Designing an antibody Fv against YtxJ

The target is the bacillithiol system redox-active protein YtxJ, from an unclassified member of the Parcubacteria group. Its binding site is an acidic surface formed by a helix, the loop that follows it, and nearby strands and loops.

Target sequence: MKSLHKPEVWQKVLDESQEKPVILLKHSNSCPVSSDAHDKVKKLERQGAIKESMYILIVQNAREISDLVEDDLGVTHETPQVLVIRDGEAIYHKSHDDIDADELADEVIAAR

Starting antibody: VH: EVQLVQSGAEVKKPGASVKVSCKASGYTYTFRRTYWVRQAPGQGLEWIGEISARLGRTNFNEKFKSRATLTVDTSTSTAYLELSSLRSEDTAVYYCARILQFYYWGQGTLVTVSS VL: DIQMTQSPSSLSASVGDRVTITCKASQNIHYAVAWFQQKPGKAPKGLIRSEFELQSGVPSRFSGSGSGTDFTLTISSLQPEDFATYYCQQSKEPPLTFGQGTKVEIK

A model of the two together, with the target as the first chain:
């Protein structure tokens, strides 16, 4: 997964989303549930089922960027949170124990 | 520090339209979304909708979707709510809010609809 | 639509009292709850946003707790400036919805 830690990277995500879906994981280093979500998303990447770009935002390292993402997308901040971004919009989001790897893969495929 | 300044009070007749403005100043981020809420006298808060400045995309409470129009003028940092076909039950204070949804609120605009 | 139900609708309290206000969501919203204070003739003021983050300038006597469907706003020691109406609000999904409000009055 690529790191989302600067405004320039966020603009790149928005631009990339105009052509294909982009996956964003909001992660907290201090939360075991966030580690489980990270593992689920990482498993999709390793399995090769999803070729789309995957970004991780570590909230402790990038609070200003986390706020920018929340404001741009209009999706309430949560950790862990997974989002699928297409055409500059969050077309799918899930958080906490609702994060499901198969559902995420299906939504990414549908957004192609 | 962000400040949201709304247009002044309006008195309207049933069937008319009203357009409320919300101008932002003093912000440290490019603000992207404006949210609109109203409060009828003695009542609670009711979400009307929101608009993305970047996309021009709107999202409405279904109750208002047929009568409400949201617009943004980015050159003046001003958002607008227009509500048409006014009824007496539309009498309320109309608020704008911005940044992380409802972090900053405008002062409110009283719209009175009476015969 | 997610309904937010506050209780009580009103309460009377004295300065120094511990006050609790509850809010129940009609479905799981995890932590996507916010709390607002409103004084007569004024716009609402944010107190607590999602994940129980206290907004800047809000006194530490205000706190939020809960998860899923059951949420609580606590004022640990009520002050004279805290007599107001309080609203919860869910931001999990549109339409964004508010509780009906809880009026806190001087006993």
């Amino acid at each position: 997964m690529k790191s989302l830690h600067k405004p320039e990277v966020w603009q790149k995500v928005l631009d990339e989303s105009q052509e294909k879906p982009v996956i964003l994981l909001k992660h907290s280093n201090s939360c075991p549930v966030s580690s489980d979500a990270h593992d689920k998303v990482k498993k999709l990447e390793r399995q090769g089922a999803i070729k789309e770009s995957m970004y991780i935002l570590i909230v402790q390292n990038a609070r200003e960027i986390s706020d920018l993402v929340e404001d741009d997308l209009g999706v309430t901040h949560e950790t862990p949170q997974v989002l699928v971004i297409r055409d500059g919009e969050a077309i799918y989001h899930k958080s906490h124990d609702d994060i499901d790897a198969d559902e995420l893969a299906d939504e990414v495929i549908a957004a192609r | 520090e962000v400040q949201l300044v709304q247009s002044g009070a309006e008195v309207k007749k049933p069937g008319a339209s009203v357009k409320v403005s919300c101008k932002a100043s003093g912000y440290t981020y490019t603000f992207r979304r404006t949210y609109w809420v109203r409060q009828a006298p003695g009542q609670g808060l009711e979400w009307i909708g929101e608009i993305s400045a970047r996309l021009g995309r709107t999202n409405f409470n279904e109750k208002f979707k047929s009568r409400a129009t949201l617009t943004v003028d980015t050159s003046t940092s001003t958002a607008y709510l227009e509500l048409s076909s006014l009824r007496s039950e539309d009498t309320a204070v109309y608020y704008c809010a911005r940044i992380l949804q409802f972090y900053y609120w405008g002062q409110g605009t009283l719209v009175t609809v009476s015969s | 639509d997610i309904q937010m139900t506050q209780s009580p609708s009103s309460l009377s309290a004295s300065v120094g009292d511990r006050v609790t206000i509850t809010c129940k969501a009609s479905q799981n919203i995890h932590y996507a709850v916010a709390w607002f204070q409103q004084k007569p003739g004024k716009a609402p003021k944010g107190l607590i946003r999602s994940e129980f983050e206290l907004q800047s300038g809000v006194p530490s006597r205000f706190s939020g707790s809960g998860s899923g469907t059951d949420f609580t706003l606590t004022i640990s020691s009520l002050q004279p400036e805290d007599f107001a109406t309080y609203y919860c609000q869910q931001s999990k999904e549109p339409p964004l919805t508010f509780g009906q409000g809880t009026k806190v009055e001087i006993k």

All structures and binding effects described here are computed predictions, not laboratory findings. Residues are numbered sequentially along each chain. Antibody residues are marked heavy or light, and unmarked ones belong to the target. Each design is compared with its parent, the best design so far, and its mutations are kept only if it ranks higher.

What happens with heavy Arg32His and light Arg49His?

Prediction: The design ranks much lower, with no reliable bound pose. In the parent, heavy Arg32 forms a salt bridge with Asp72, and light Arg49 pairs with Asp67 and Glu70. Histidine, shorter and mostly neutral, probably complements this acidic helix poorly.

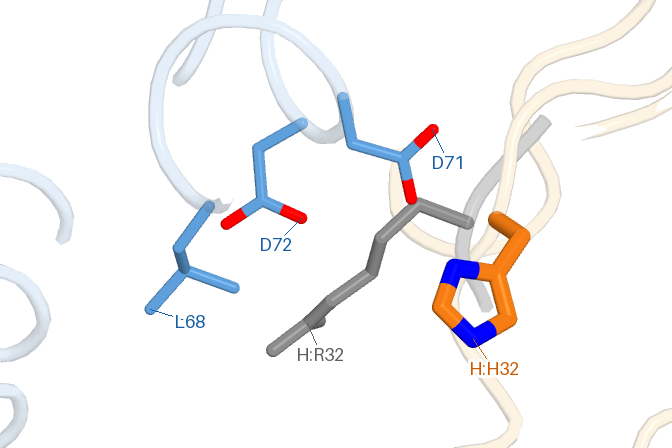
Heavy Arg32His overlaid on the parent's pose near Leu68, Asp71 and Asp72, with the old side chain gray, the new one orange and target residues blue. In every panel, a dashed line is a polar contact in that particular model; a bond that most other predictions lack is treated as absent in the text.

How do heavy Arg54Ile and heavy Leu100Asn fare?

Prediction: Computed binding goes down. Heavy Arg54 rests against Leu14 and hydrogen-bonds to the Gly88 backbone, whereas isoleucine makes no lasting contact. Heavy Leu100 lies against Asp67 and Glu70 and bonds through its backbone to Asp71, but asparagine only grazes them. Either loss could explain the drop.

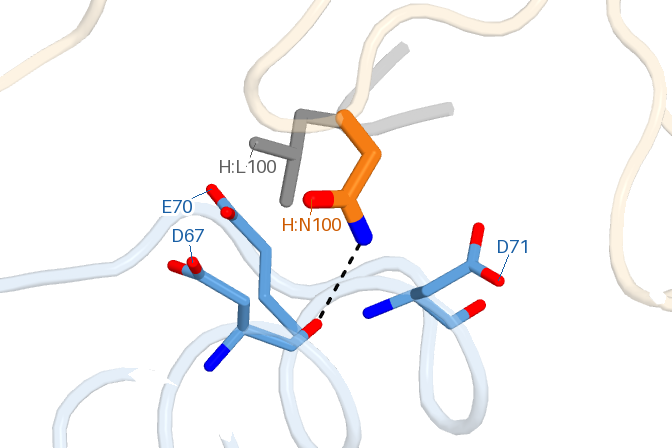
Heavy Leu100Asn beside Asp67, Glu70 and Asp71.

What about heavy Arg33Ser, heavy Tyr35Phe and light Ser50Glu?

Prediction: Predicted binding is far weaker, and the antibody's placement is uncertain. The parent's heavy Arg33 hydrogen-bonds to the backbones of Asp71, Asp72 and Leu73, heavy Tyr35 brushes Gly74, and light Ser50 bonds to the His77 backbone. Serine likely lacks arginine's reach, while glutamate may be repelled by the acidic site.

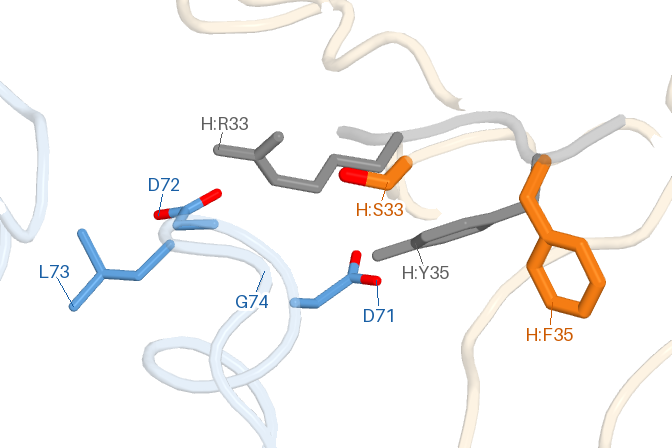
Heavy Arg33Ser and heavy Tyr35Phe overlaid on the parent's pose, with Asp71, Asp72, Leu73 and Gly74.

What follows from heavy Arg32Lys, light Tyr31Asp and light Ser50Arg?

Prediction: The combination is predicted to be very harmful and yields no trustworthy pose. Lysine preserves the positive charge near Asp72, but aspartate replaces a ring resting on His96. Arginine may be too large for the place where light Ser50 meets His77, though the effects cannot be separated.

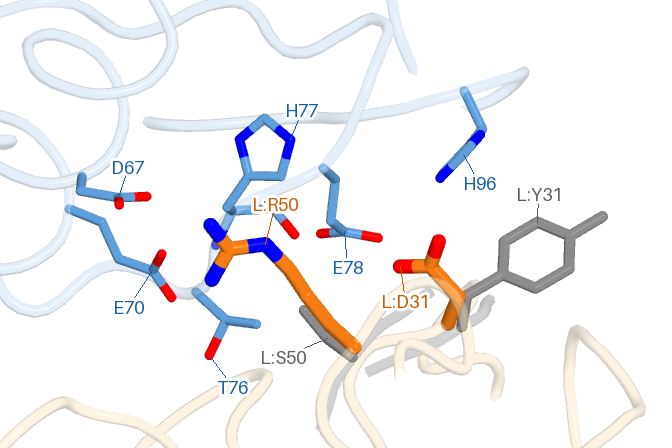
Light Ser50Arg and light Tyr31Asp overlaid on the parent's pose near Glu70, His77, Glu78 and His96.

Where does a design with light His30Leu, light Glu51Gln and light Ser91Phe rank?

Prediction: It ranks far lower, without a dependable pose. In the parent, light His30 hydrogen-bonds to Asp97, light Glu51 to His96, and light Ser91 to Thr76. Leucine and phenylalanine side chains cannot make such bonds, and the ring may crowd Thr76. Removing a negative charge beside Glu78 does not rescue the combination.

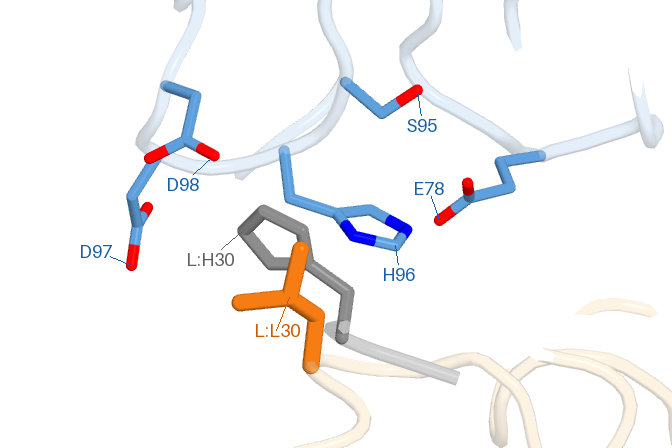
Light His30Leu with Glu78, Ser95, His96, Asp97 and Asp98.

What is the effect of heavy Thr28Asp, heavy Ala53Val and light Tyr31Ala?

Prediction: Computed binding goes up, and this design becomes the parent. Light Tyr31 lies against His96, whereas light Ala31 hydrogen-bonds through its backbone to Glu78. Light Glu51 also gains a bond to the Thr79 backbone, although heavy Arg32 loses its salt bridge. The smaller side chain may let the loop settle closer. Neither mutated heavy position has a steady contact before or after, but indirect contributions remain possible.

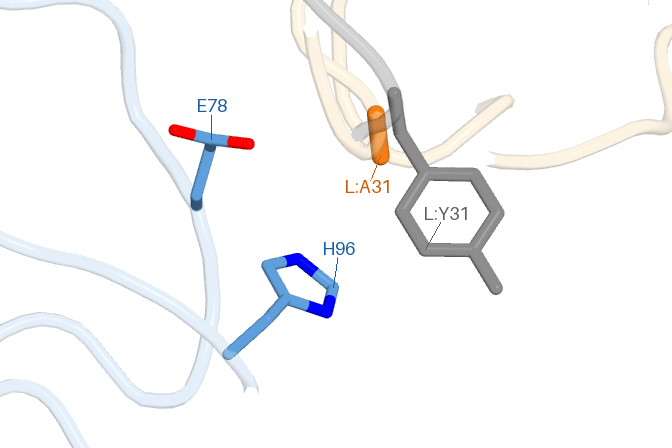
Light Tyr31Ala beside Glu78 and His96.

How does this parent respond to heavy Arg57Trp, light Ala32Asp and light Ser50Ala?

Prediction: Predicted binding is much weaker, and no clear pose emerges. Tryptophan cannot keep heavy Arg57's salt bridge with Glu89, and alanine lacks the hydroxyl of light Ser50 near His77. Aspartate puts a charge where light Ala32 sits against Thr76, which is probably costly too.

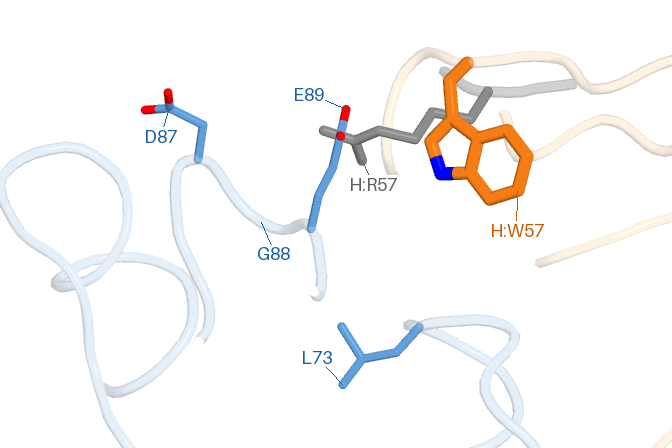
Heavy Arg57Trp with Leu73, Asp87, Gly88 and Glu89.

What do heavy Arg57Lys, heavy Gln101Tyr and light Glu51Tyr do?

Prediction: Computed binding goes down sharply, leaving the pose unresolved. Lysine could in principle still pair with Glu89, and heavy Gln101 only skims Glu70 and Thr76 in the parent. The bulky rings may be the larger problem, especially where light Glu51 hydrogen-bonds to Thr79 and His96.

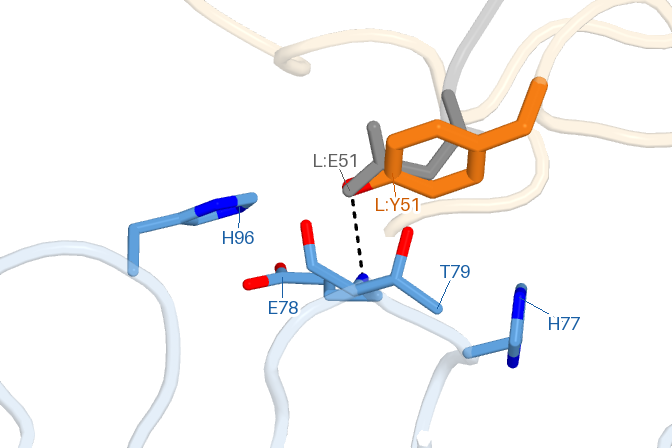
Light Glu51Tyr with His77, Glu78, Thr79 and His96.

What if heavy Arg33Ile is paired with light Ala31Asn?

Prediction: The pair is predicted to be strongly harmful. Isoleucine loses arginine's hydrogen bonds to the Asp71 and Asp72 backbones and only grazes the target. Light Asn31 loses the backbone bond to Glu78, and light Glu51 lets go of Thr79 and His96. New salt bridges from heavy Arg32 and heavy Arg98 do not compensate, suggesting that charge pairing alone is insufficient.

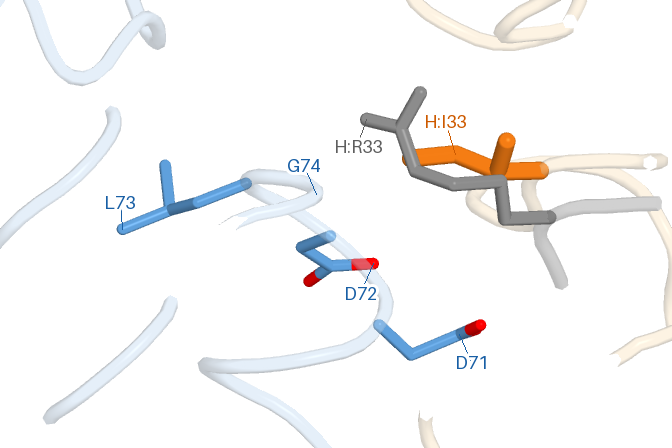
Heavy Arg33Ile with Asp71, Asp72, Leu73 and Gly74.

How do light His30Asn and light Pro94Arg compare with the parent?

Prediction: The design ranks higher, so both mutations are carried forward. Asparagine preserves histidine's contact with His96 and hydrogen bond to Asp98. Proline has no steady partner, while light Arg94 donates a hydrogen bond to the Gly74 backbone. That added reach plausibly explains the gain, though neither mutation is tested alone.

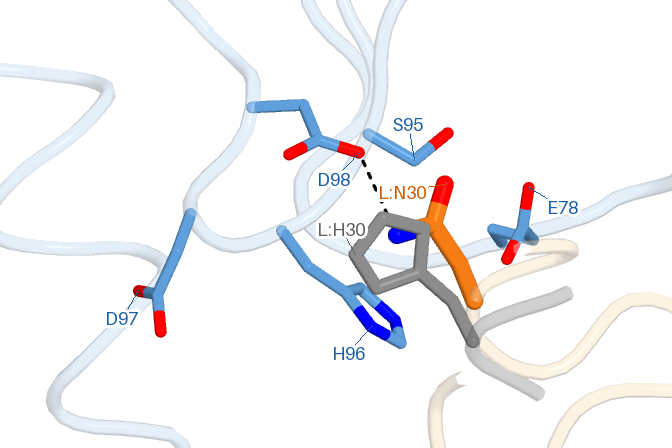
Light His30Asn with Glu78, Ser95, His96, Asp97 and Asp98.

What comes of heavy Gly56Leu, heavy Ile99Asn and light Ile29Val?

Prediction: Predicted binding is stronger, making this the new parent. The mutated residues explain little: heavy Leu56 has no steady contact, heavy Asn99 newly brushes Glu70 and Asp71, and light Val29 skims Glu78 as isoleucine does. The benefit may be indirect, since heavy Tyr29 now nestles against Pro7 and Ile65 and hydrogen-bonds to Glu64.

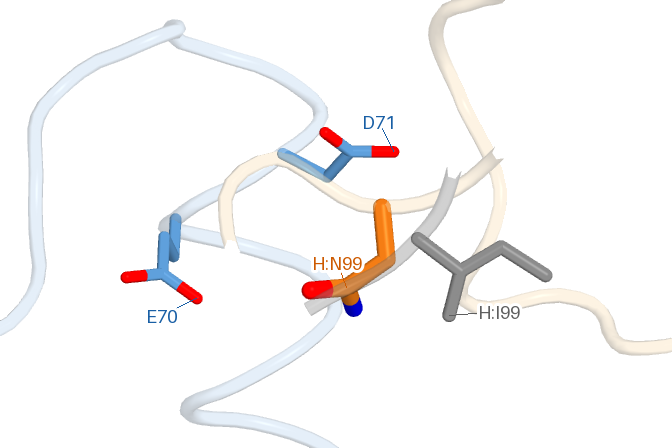
Heavy Ile99Asn beside Glu70 and Asp71.

What changes with heavy Asn99Ile, heavy Leu100Gly and light Asn30Arg?

Prediction: This design ranks much lower. Glycine keeps the backbone bond to Asp71 but gives up leucine's packing against Glu70, Gly74, Val75 and Thr76. Heavy Ile99 only grazes Asp71, and heavy Tyr29 loses its recent gains. These losses apparently outweigh light Arg30's new salt bridge with Asp98.

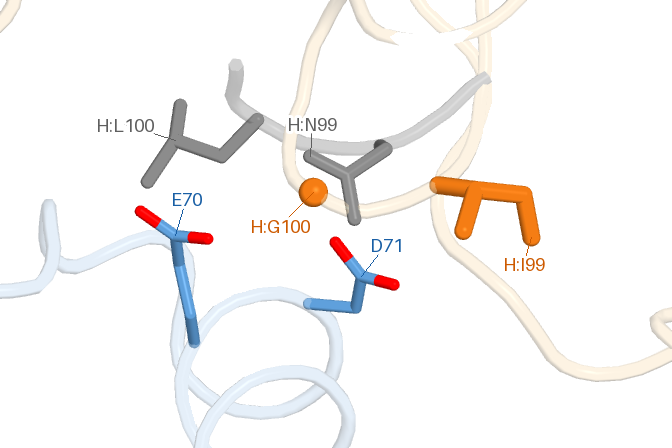
Heavy Leu100Gly and heavy Asn99Ile near Glu70 and Asp71, with the parent overlaid on the new pose.

How about heavy Arg32His, light Arg49Lys and light Arg94Leu?

Prediction: Computed binding goes down steeply. Heavy His32 retains the backbone bond to Asp71 but loses arginine's packing along the helix and its Asp72 salt bridge. Light Leu94 drops the bond to Gly74. Light Lys49 no longer pairs with Asp67 or Glu70 despite its charge, so arginine's length and broad guanidinium group may matter there.

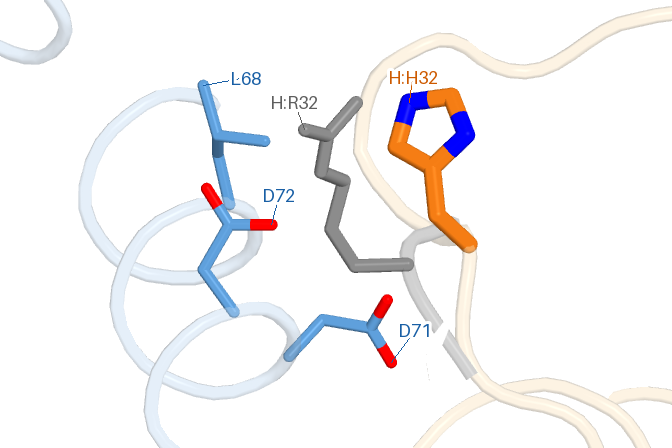
Heavy Arg32His with Leu68, Asp71 and Asp72.

What results from heavy Tyr35Arg, heavy Leu100Phe and light Glu51His?

Prediction: Together they are predicted to be very harmful. Heavy Arg35 loses tyrosine's hydrogen bond to Asp71, while phenylalanine keeps leucine's contacts. Light His51 trades bonds to Thr79 and His96 for bonds to His77 and Glu78. Heavy Tyr29 again loses its hold on Pro7, Glu64 and Ile65, hinting at a wider shift in fit.

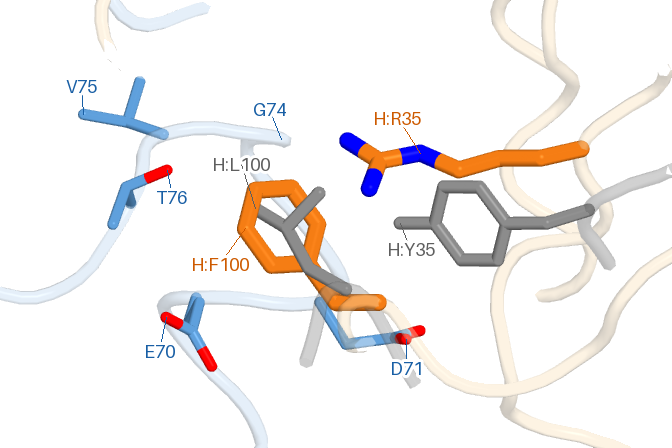
Heavy Leu100Phe and heavy Tyr35Arg with Glu70, Asp71, Gly74, Val75 and Thr76.

How does a design with heavy Tyr29Val, heavy Gln101Lys and light Glu51His perform?

Prediction: Its predicted binding is far weaker, with no convincing pose. Valine is probably too short to span Pro7, Ile65 and Leu68 as tyrosine does, and it has no hydroxyl for Glu64. The other mutations may disturb heavy Gln101's hydrogen bond to Glu70 and light Glu51's bonds to Thr79 and His96.

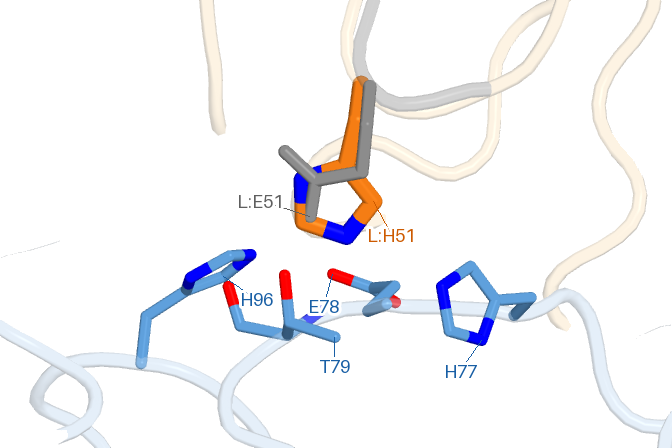
Light Glu51His with His77, Glu78, Thr79 and His96.

Which design ranks highest overall?

The best carries Thr28Asp, Ala53Val, Gly56Leu and Ile99Asn in the heavy chain, and Ile29Val, His30Asn, Tyr31Ala and Pro94Arg in the light chain. It ranks far above the start and has a confidently predicted interface.

Its sequence: VH: EVQLVQSGAEVKKPGASVKVSCKASGYDYTFRRTYWVRQAPGQGLEWIGEISVRLLRTNFNEKFKSRATLTVDTSTSTAYLELSSLRSEDTAVYYCARNLQFYYWGQGTLVTVSS VL: DIQMTQSPSSLSASVGDRVTITCKASQNVNAAVAWFQQKPGKAPKGLIRSEFELQSGVPSRFSGSGSGTDFTLTISSLQPEDFATYYCQQSKERPLTFGQGTKVEIK

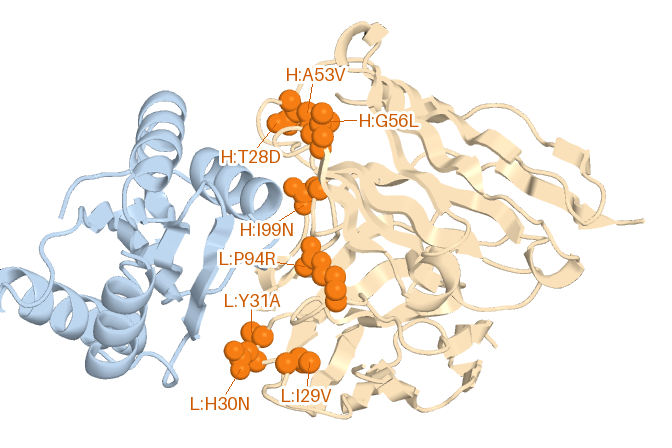
The whole final complex, with the target pale blue, the antibody pale orange and side chains that differ from the start as orange spheres.

What does this target want from a binder?

The predictions favor arginines facing its acidic residues and exposed backbone: heavy Arg32 and heavy Arg54 at Asp72, heavy Arg33 at the helix end, heavy Arg57 at Glu89, light Arg49 at Asp67 and Glu70, and light Arg94 at Gly74. They also favor packing from heavy Leu100 and heavy Tyr29, with hydrogen bonds from heavy Tyr35 to Asp71 and heavy Gln101 to Glu70.

Along the loop from Thr76 to Glu78, the preferred side chains are small: light Ala31, light Ala32, light Ser50 and light Ser91. Light Glu51 appears worth keeping for its hydrogen bonds, despite the like charge of Glu78.

Because every design combines mutations, these preferences are inferences. The predictions argue against shortening the interface arginines, stripping away the heavy chain's packing, or adding bulk or charge at the small light-chain positions.